Refining a minibinder against a Lentzea SseB-like protein

The binder covers a largely hydrophobic stretch of strands and loops, bordered by charged side chains, on a type III secretion system SseB-like protein from Lentzea. It has 82 residues and initially makes contact through helices 1 and 3. All structures and binding effects here are computed, and none has been checked by experiment.

Target sequence: MHDENEAVAHARRYREGGGNPEAFLRAFRESTVYLQRIDPLSLPVVSIEGLNWLAAFSSPERLQEHLAARGESTEAHYLAVTGERLLDHYLPALPRNTGVVFDNGAEHMMSLPPVRGIVADELAVDA

Starting binder: NKLEGLTKKQKKRYKKMKKVLDKFIKFLEELIEVMEKILKDKKKDEFAHQLNLILENVKLFKEQMYGWMDFYVEQLKKENQQ

In silico complex, binder last:
């Protein structure tokens, strides 16, 4: 697999008006994503109006660009997991009502809110 | 009617989800308004360009919330067909 994975391709297609959010979600779950790791149990979560958001990136390079733009360390302390493991394994260890923002800062940025069909039912806002 | 064909329980779930997402959408709308005002008042090259990229992401974020609401309704309708 090259730097352009299927999740990015589907995100671009969706942004252009020809995409399918279900197809993006499926591709995201099969893709490897990269997240900033602060410590063993802490992932950087931003809370806004009762929702929490976790940034995930399609490559270490995009993660590092995001950190550099924010004036943060460029040292690569990252977690690489599949989107499936992120949604089904890691989110349960985070506050409820946590969604994911994929490739924040890119033209193809995609958000995955914590709703049924995206996250486990017990983690969704309508649980 | 987008909700036609949903059970009473399914409509209750949708309303609960919508209440949370609408509150977040309102925040995004307020953020867009503030950022557009800032960009109008600041005619700077590099900094303004970075802010505009962020603004475009915030607008995408808002549009996607509505898209995921429609996705949610479609998921509920599929449950009724099975």

Each step mutates the incumbent, the best design so far, and is compared with it.

Step 1 is M17Y, at a helix 1 methionine resting on target V115 and V125. The mutation is expected to hurt, so M17 stays. Tyrosine touches the same valines, which leaves the drop unexplained.

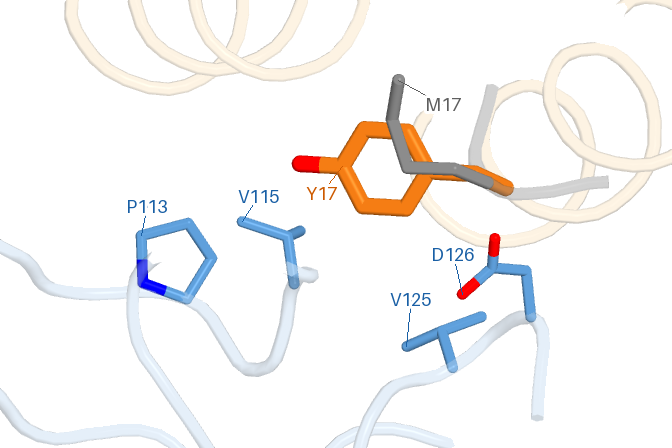
M17Y near target V115 and V125, with the old side chain gray, the new one orange and target residues blue. Throughout, dashed lines are the polar contacts of just the one model drawn; a bond that most other predictions lack is treated as absent in the text.

Step 2 combines M17W with F24L and M65Q. Binder F24 lies against target I48, L51 and W53, and binder M65 against target W53 and P113. The variant ranks lower and is dropped. Tryptophan adds target L51 and P113, but leucine only grazes its neighbors, and glutamine trades its packing for a hydrogen bond to target S111. Poorer coverage of target W53 may be the cost.

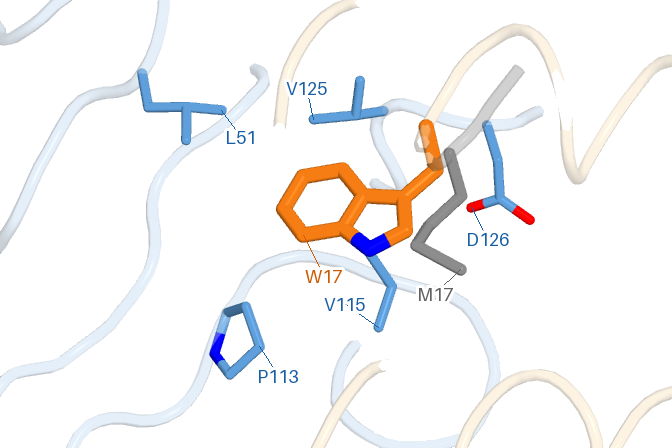
M17W beside target L51, P113, V115 and V125.

Step 3 makes L60Y, Y72F and L76F in helix 3. Binder L60 touches target R15 and M109, Y72 touches target R116 and hydrogen bonds to D126, and L76 has no lasting contact. The calculation favors this set, and it becomes the incumbent. Y60 keeps the same partners and F76 gains none, while F72 settles against target V115, R116, G117 and I118. Losing the hydroxyl plausibly suits the nonpolar parts of this loop, though no mutation is tested alone.

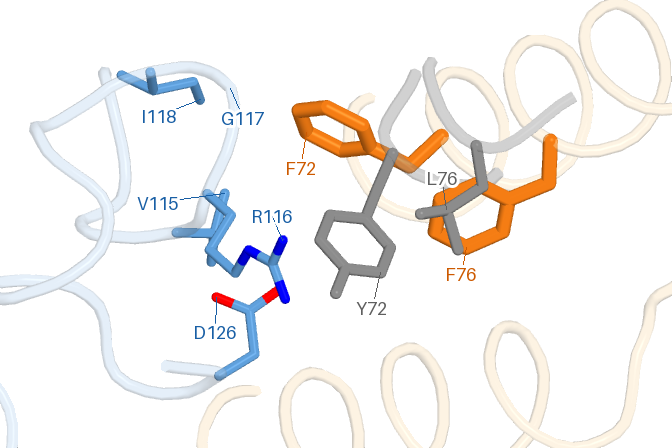
Y72F and L76F, with target V115 to I118 and D126.

Step 4 is Q50E, at a helix 2 residue with no consistent target partner. The rank is essentially unchanged, and Q50 stays. Glutamate finds no partner either, probably why the charge matters little.

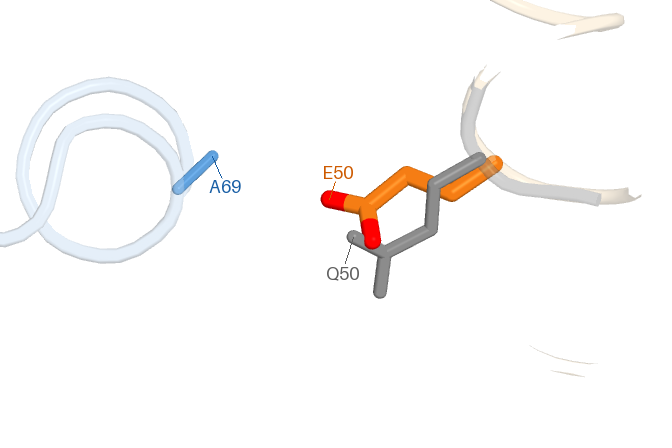
Q50E with target A69.

Step 5 brings R13M, F24D and F61E. Binder R13 contacts target R116 and forms a salt bridge with D126, F24 covers the patch around target I48, and F61 sits on target W53, V101, M109 and S111. The variant ranks far lower and cannot be placed reliably on the target. A likely cause is the cost of burying carboxylates where aromatic rings had been.

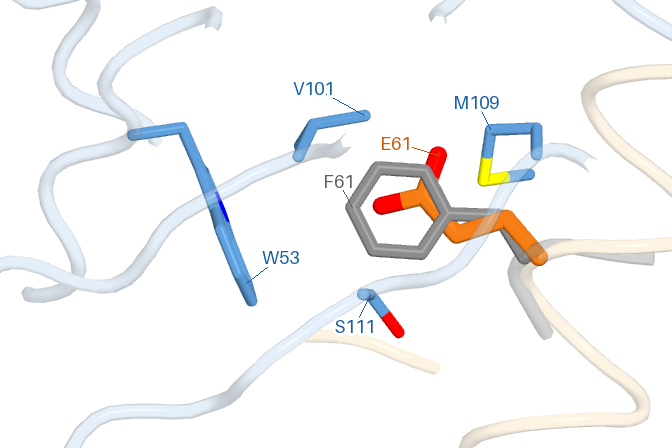
F61E overlaid on the incumbent's pose, near target W53, V101, M109 and S111.

Step 6 tries R13Y, K23E and F72L. Binder R13 and F72 both meet the loop around target R116, while K23 brushes target E49. The calculation strongly disfavors the set. Y13 retains packing but cannot form the salt bridge, E23 brings an acid near target E49, and L72 scarcely reaches the loop. Lost loop packing and poorer charge pairing may both contribute.

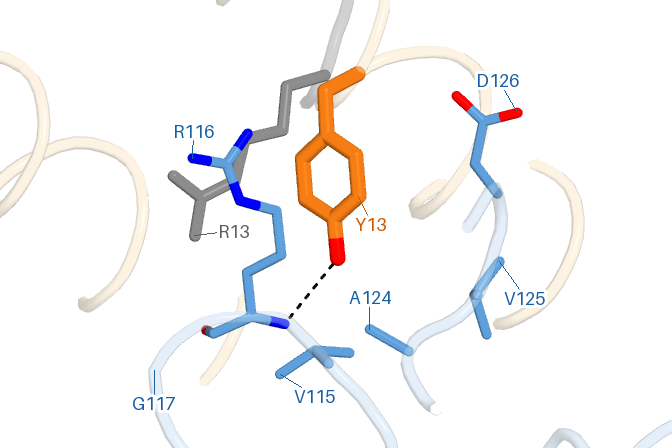
R13Y near target R116 and D126.

Step 7 is Q64K. This binder glutamine leans on target M110 and hydrogen bonds to the backbone of M109 and S111, as well as the S111 side chain. The mutation is expected to hurt greatly. Lysine touches target Y14 and M110 but makes none of those bonds, and binder N57 loses its own to target G105 and A106. The site seems to need an amide, which both donates and accepts hydrogen bonds, whereas lysine only donates.

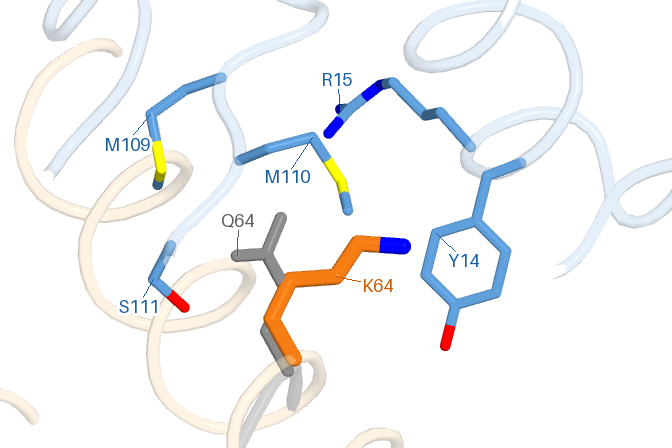
Q64K among target Y14, M109, M110 and S111.

Step 8 is H49K, at a helix 2 position without persistent target contact. It ranks about level, so H49 remains. Lysine also stays clear of the target, and a new contact between binder F27 and target E49 brings no evident benefit.

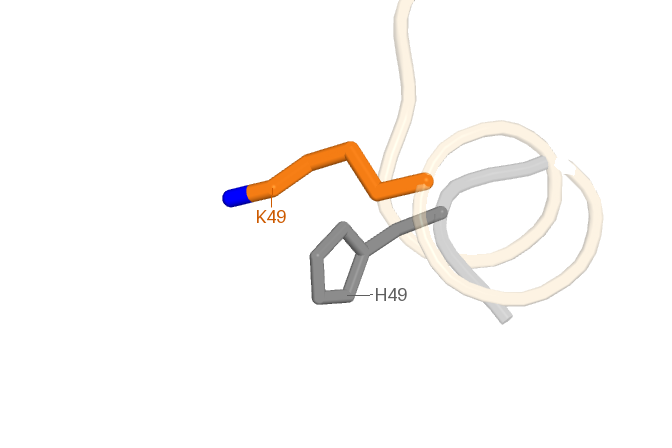
H49K, with no target residue near enough to draw.

Step 9 combines K16H, V20I and W68M. Binder K16 meets target D126 and A127, and V20 meets target L51 and V125. Binder W68 nestles among target P21, L112, P113 and I118 and hydrogen bonds to the S111 backbone. The result is far inferior by the score. I20 keeps its partners, H16 loses a bond to the target A127 backbone, and M68 retains only target P113. Removing the broad indole is the likeliest cause, though it is not isolated.

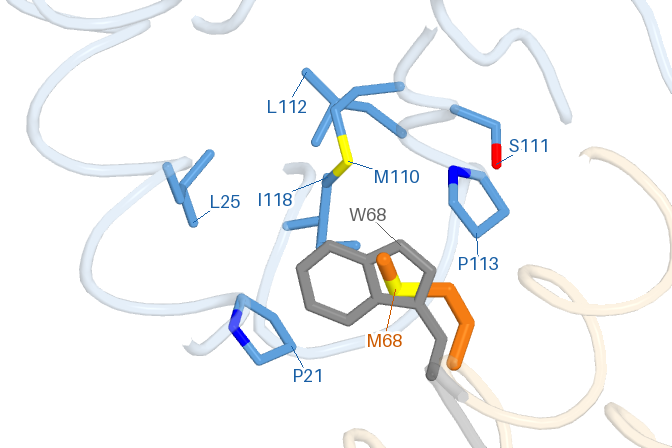
W68M with target P21, S111, L112, P113 and I118.

Step 10 makes F61Y, Q64R and F72D, at residues facing target W53, S111 and the V115 to I118 loop, respectively. It ranks much lower, with no trustworthy bound arrangement. Replacing the amide and putting an acid against nonpolar groups could each be responsible, so F61Y itself cannot be judged.

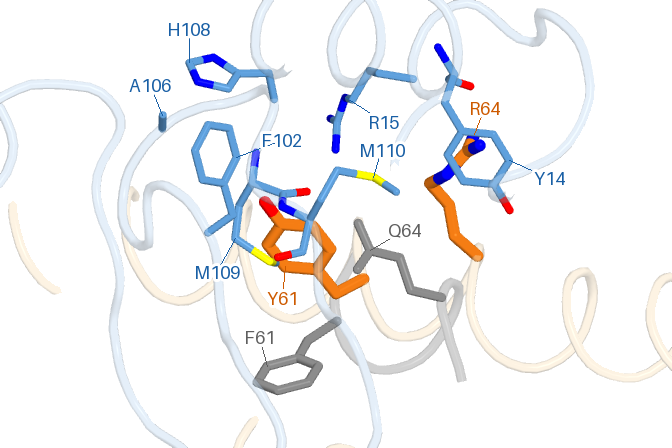
F61Y and Q64R overlaid on the incumbent's pose, near target Y14, M109 and M110.

Step 11 is I54S, in a binder loop with no regular target contact. It is expected to help and is carried forward. Serine makes no steady contact either, but binder K43 and F47 now reach target I48 and V46, and F27 meets target E49, while Y60 leaves target M109. A small polar loop residue may let helix 2 settle against the target.

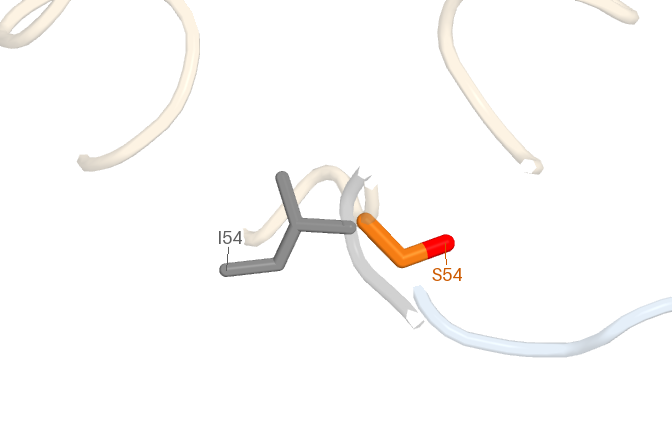
I54S, with no target residue within drawing range.

Step 12 tries L21F, Q50E and F61E. Binder L21 skims target L51 and P113, Q50 now touches target V46 and hydrogen bonds to R70, and F61 covers target W53, M109 and S111. The set is heavily disfavored by the calculation. F21 gains packing on target P113 and V115, and E50 a salt bridge with target R70, but E61 loses target W53 and Q64 loses its bond to the target S111 side chain. An acid at the hydrophobic center probably outweighs the gains.

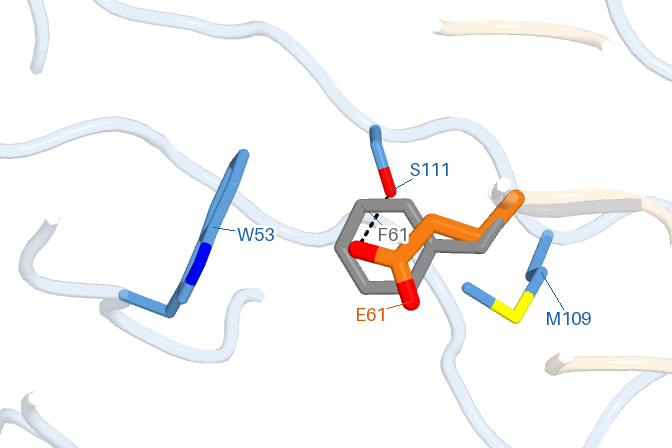
F61E beside target W53, M109 and S111.

Step 13 is E56S, at a glutamate paired with target R15. It ranks lower. Serine hardly reaches the arginine, and the new contacts of binder K43 and F47 disappear, suggesting that the salt bridge helps seat the binder.

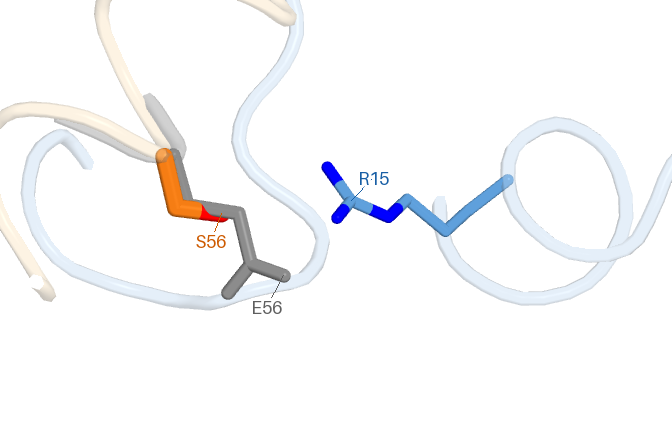
E56S with target R15.

Step 14 combines S54V, Y60L and G67V. Binder S54 has no steady partner, Y60 rests on target R15, and G67 just grazes target Y14. The variant is inferior by the score. L60 touches target M109 instead, V67 reaches target P21, and V54 remains unpartnered. Helix 2 loses contacts, consistent with a branched hydrophobic residue suiting the loop less well, although the other mutations may share the blame.

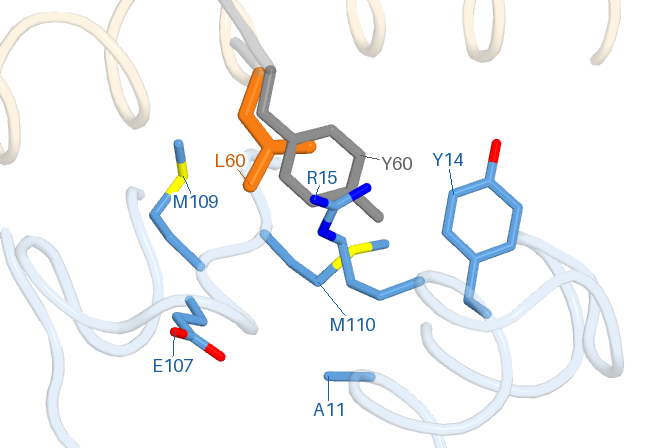
Y60L near target R15 and M109.

Step 15 brings F61R, Q64N and W68V, at helix 3 residues that cover target W53 and M109 through P113. These are expected to hurt severely, and no dependable placement emerges. Presumably the buried charge, shorter amide and missing indole remove too much of the central fit.

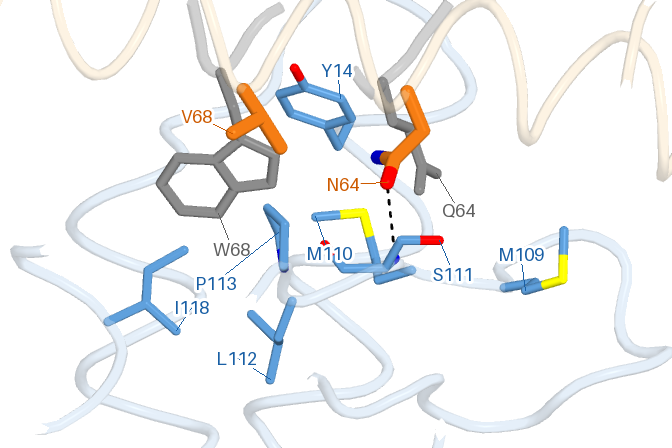
W68V and Q64N overlaid on the incumbent's pose, along target M109 to P113.

Step 16 makes R13E, K43R and L51R. Binder R13 lies against the similarly charged target R116, K43 touches target I48, and binder L51 touches target V46, with a backbone hydrogen bond to N104. The design ranks far lower. E13 pairs with target R116 but sits near the acidic D126, neither new arginine holds a contact, and binder F47 leaves target V46 and I48. Weaker helix 2 packing is a plausible explanation.

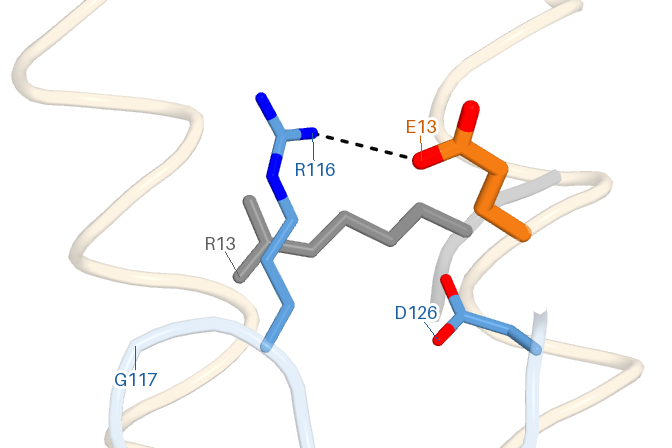
R13E near target R116, G117 and D126.

Step 17 is N57Y, at an asparagine that touches target M109 and hydrogen bonds to the backbone of G105 and A106. The calculation disfavors it. Tyrosine keeps the bond to target G105 and swaps A106 for N104, while binder K43 and F47 lose packing. The larger ring may nudge helix 2 away.

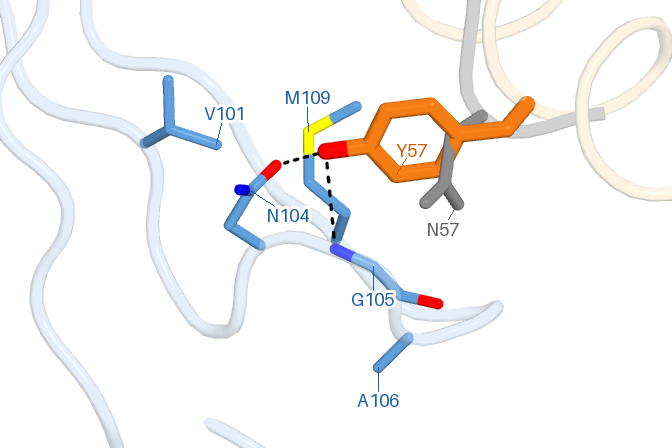
N57Y among target N104, G105, A106 and M109.

The best design comes from step 11, carries I54S, L60Y, Y72F and L76F, and ranks far above the start, with a confidently predicted interface.

Final binder: NKLEGLTKKQKKRYKKMKKVLDKFIKFLEELIEVMEKILKDKKKDEFAHQLNLSLENVKYFKEQMYGWMDFFVEQFKKENQQ

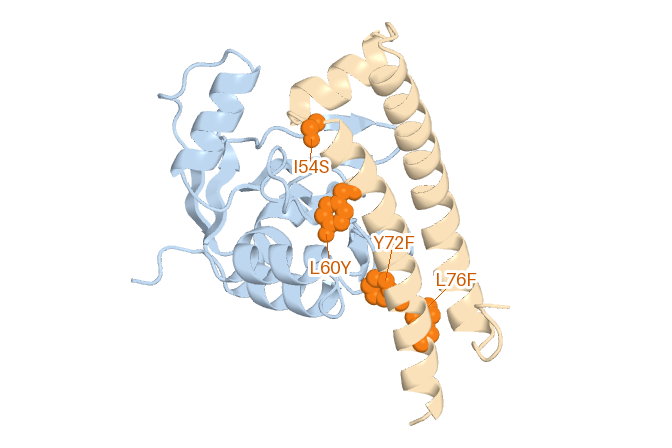
The final complex, with the target pale blue, the binder pale orange and mutated side chains as orange spheres.

The predictions favor an aromatic core: binder F24 and F61 around target W53, W68 between target P21 and P113, and F72 on the target V115 to I118 loop. That evidence comes from combined mutations. Single mutations support methionine at binder position 17, glutamate at 56 opposite target R15, and the amides N57 and Q64, which hydrogen bond to the target backbone. They also favor serine at 54, apparently because it helps helix 2 lie against target V46 and I48.

By these predictions, avoid putting charges in the hydrophobic center, shrinking its aromatic rings, replacing the backbone-binding amides or disturbing helix 2. New salt bridges at the rim do not rescue the variants that give up this packing.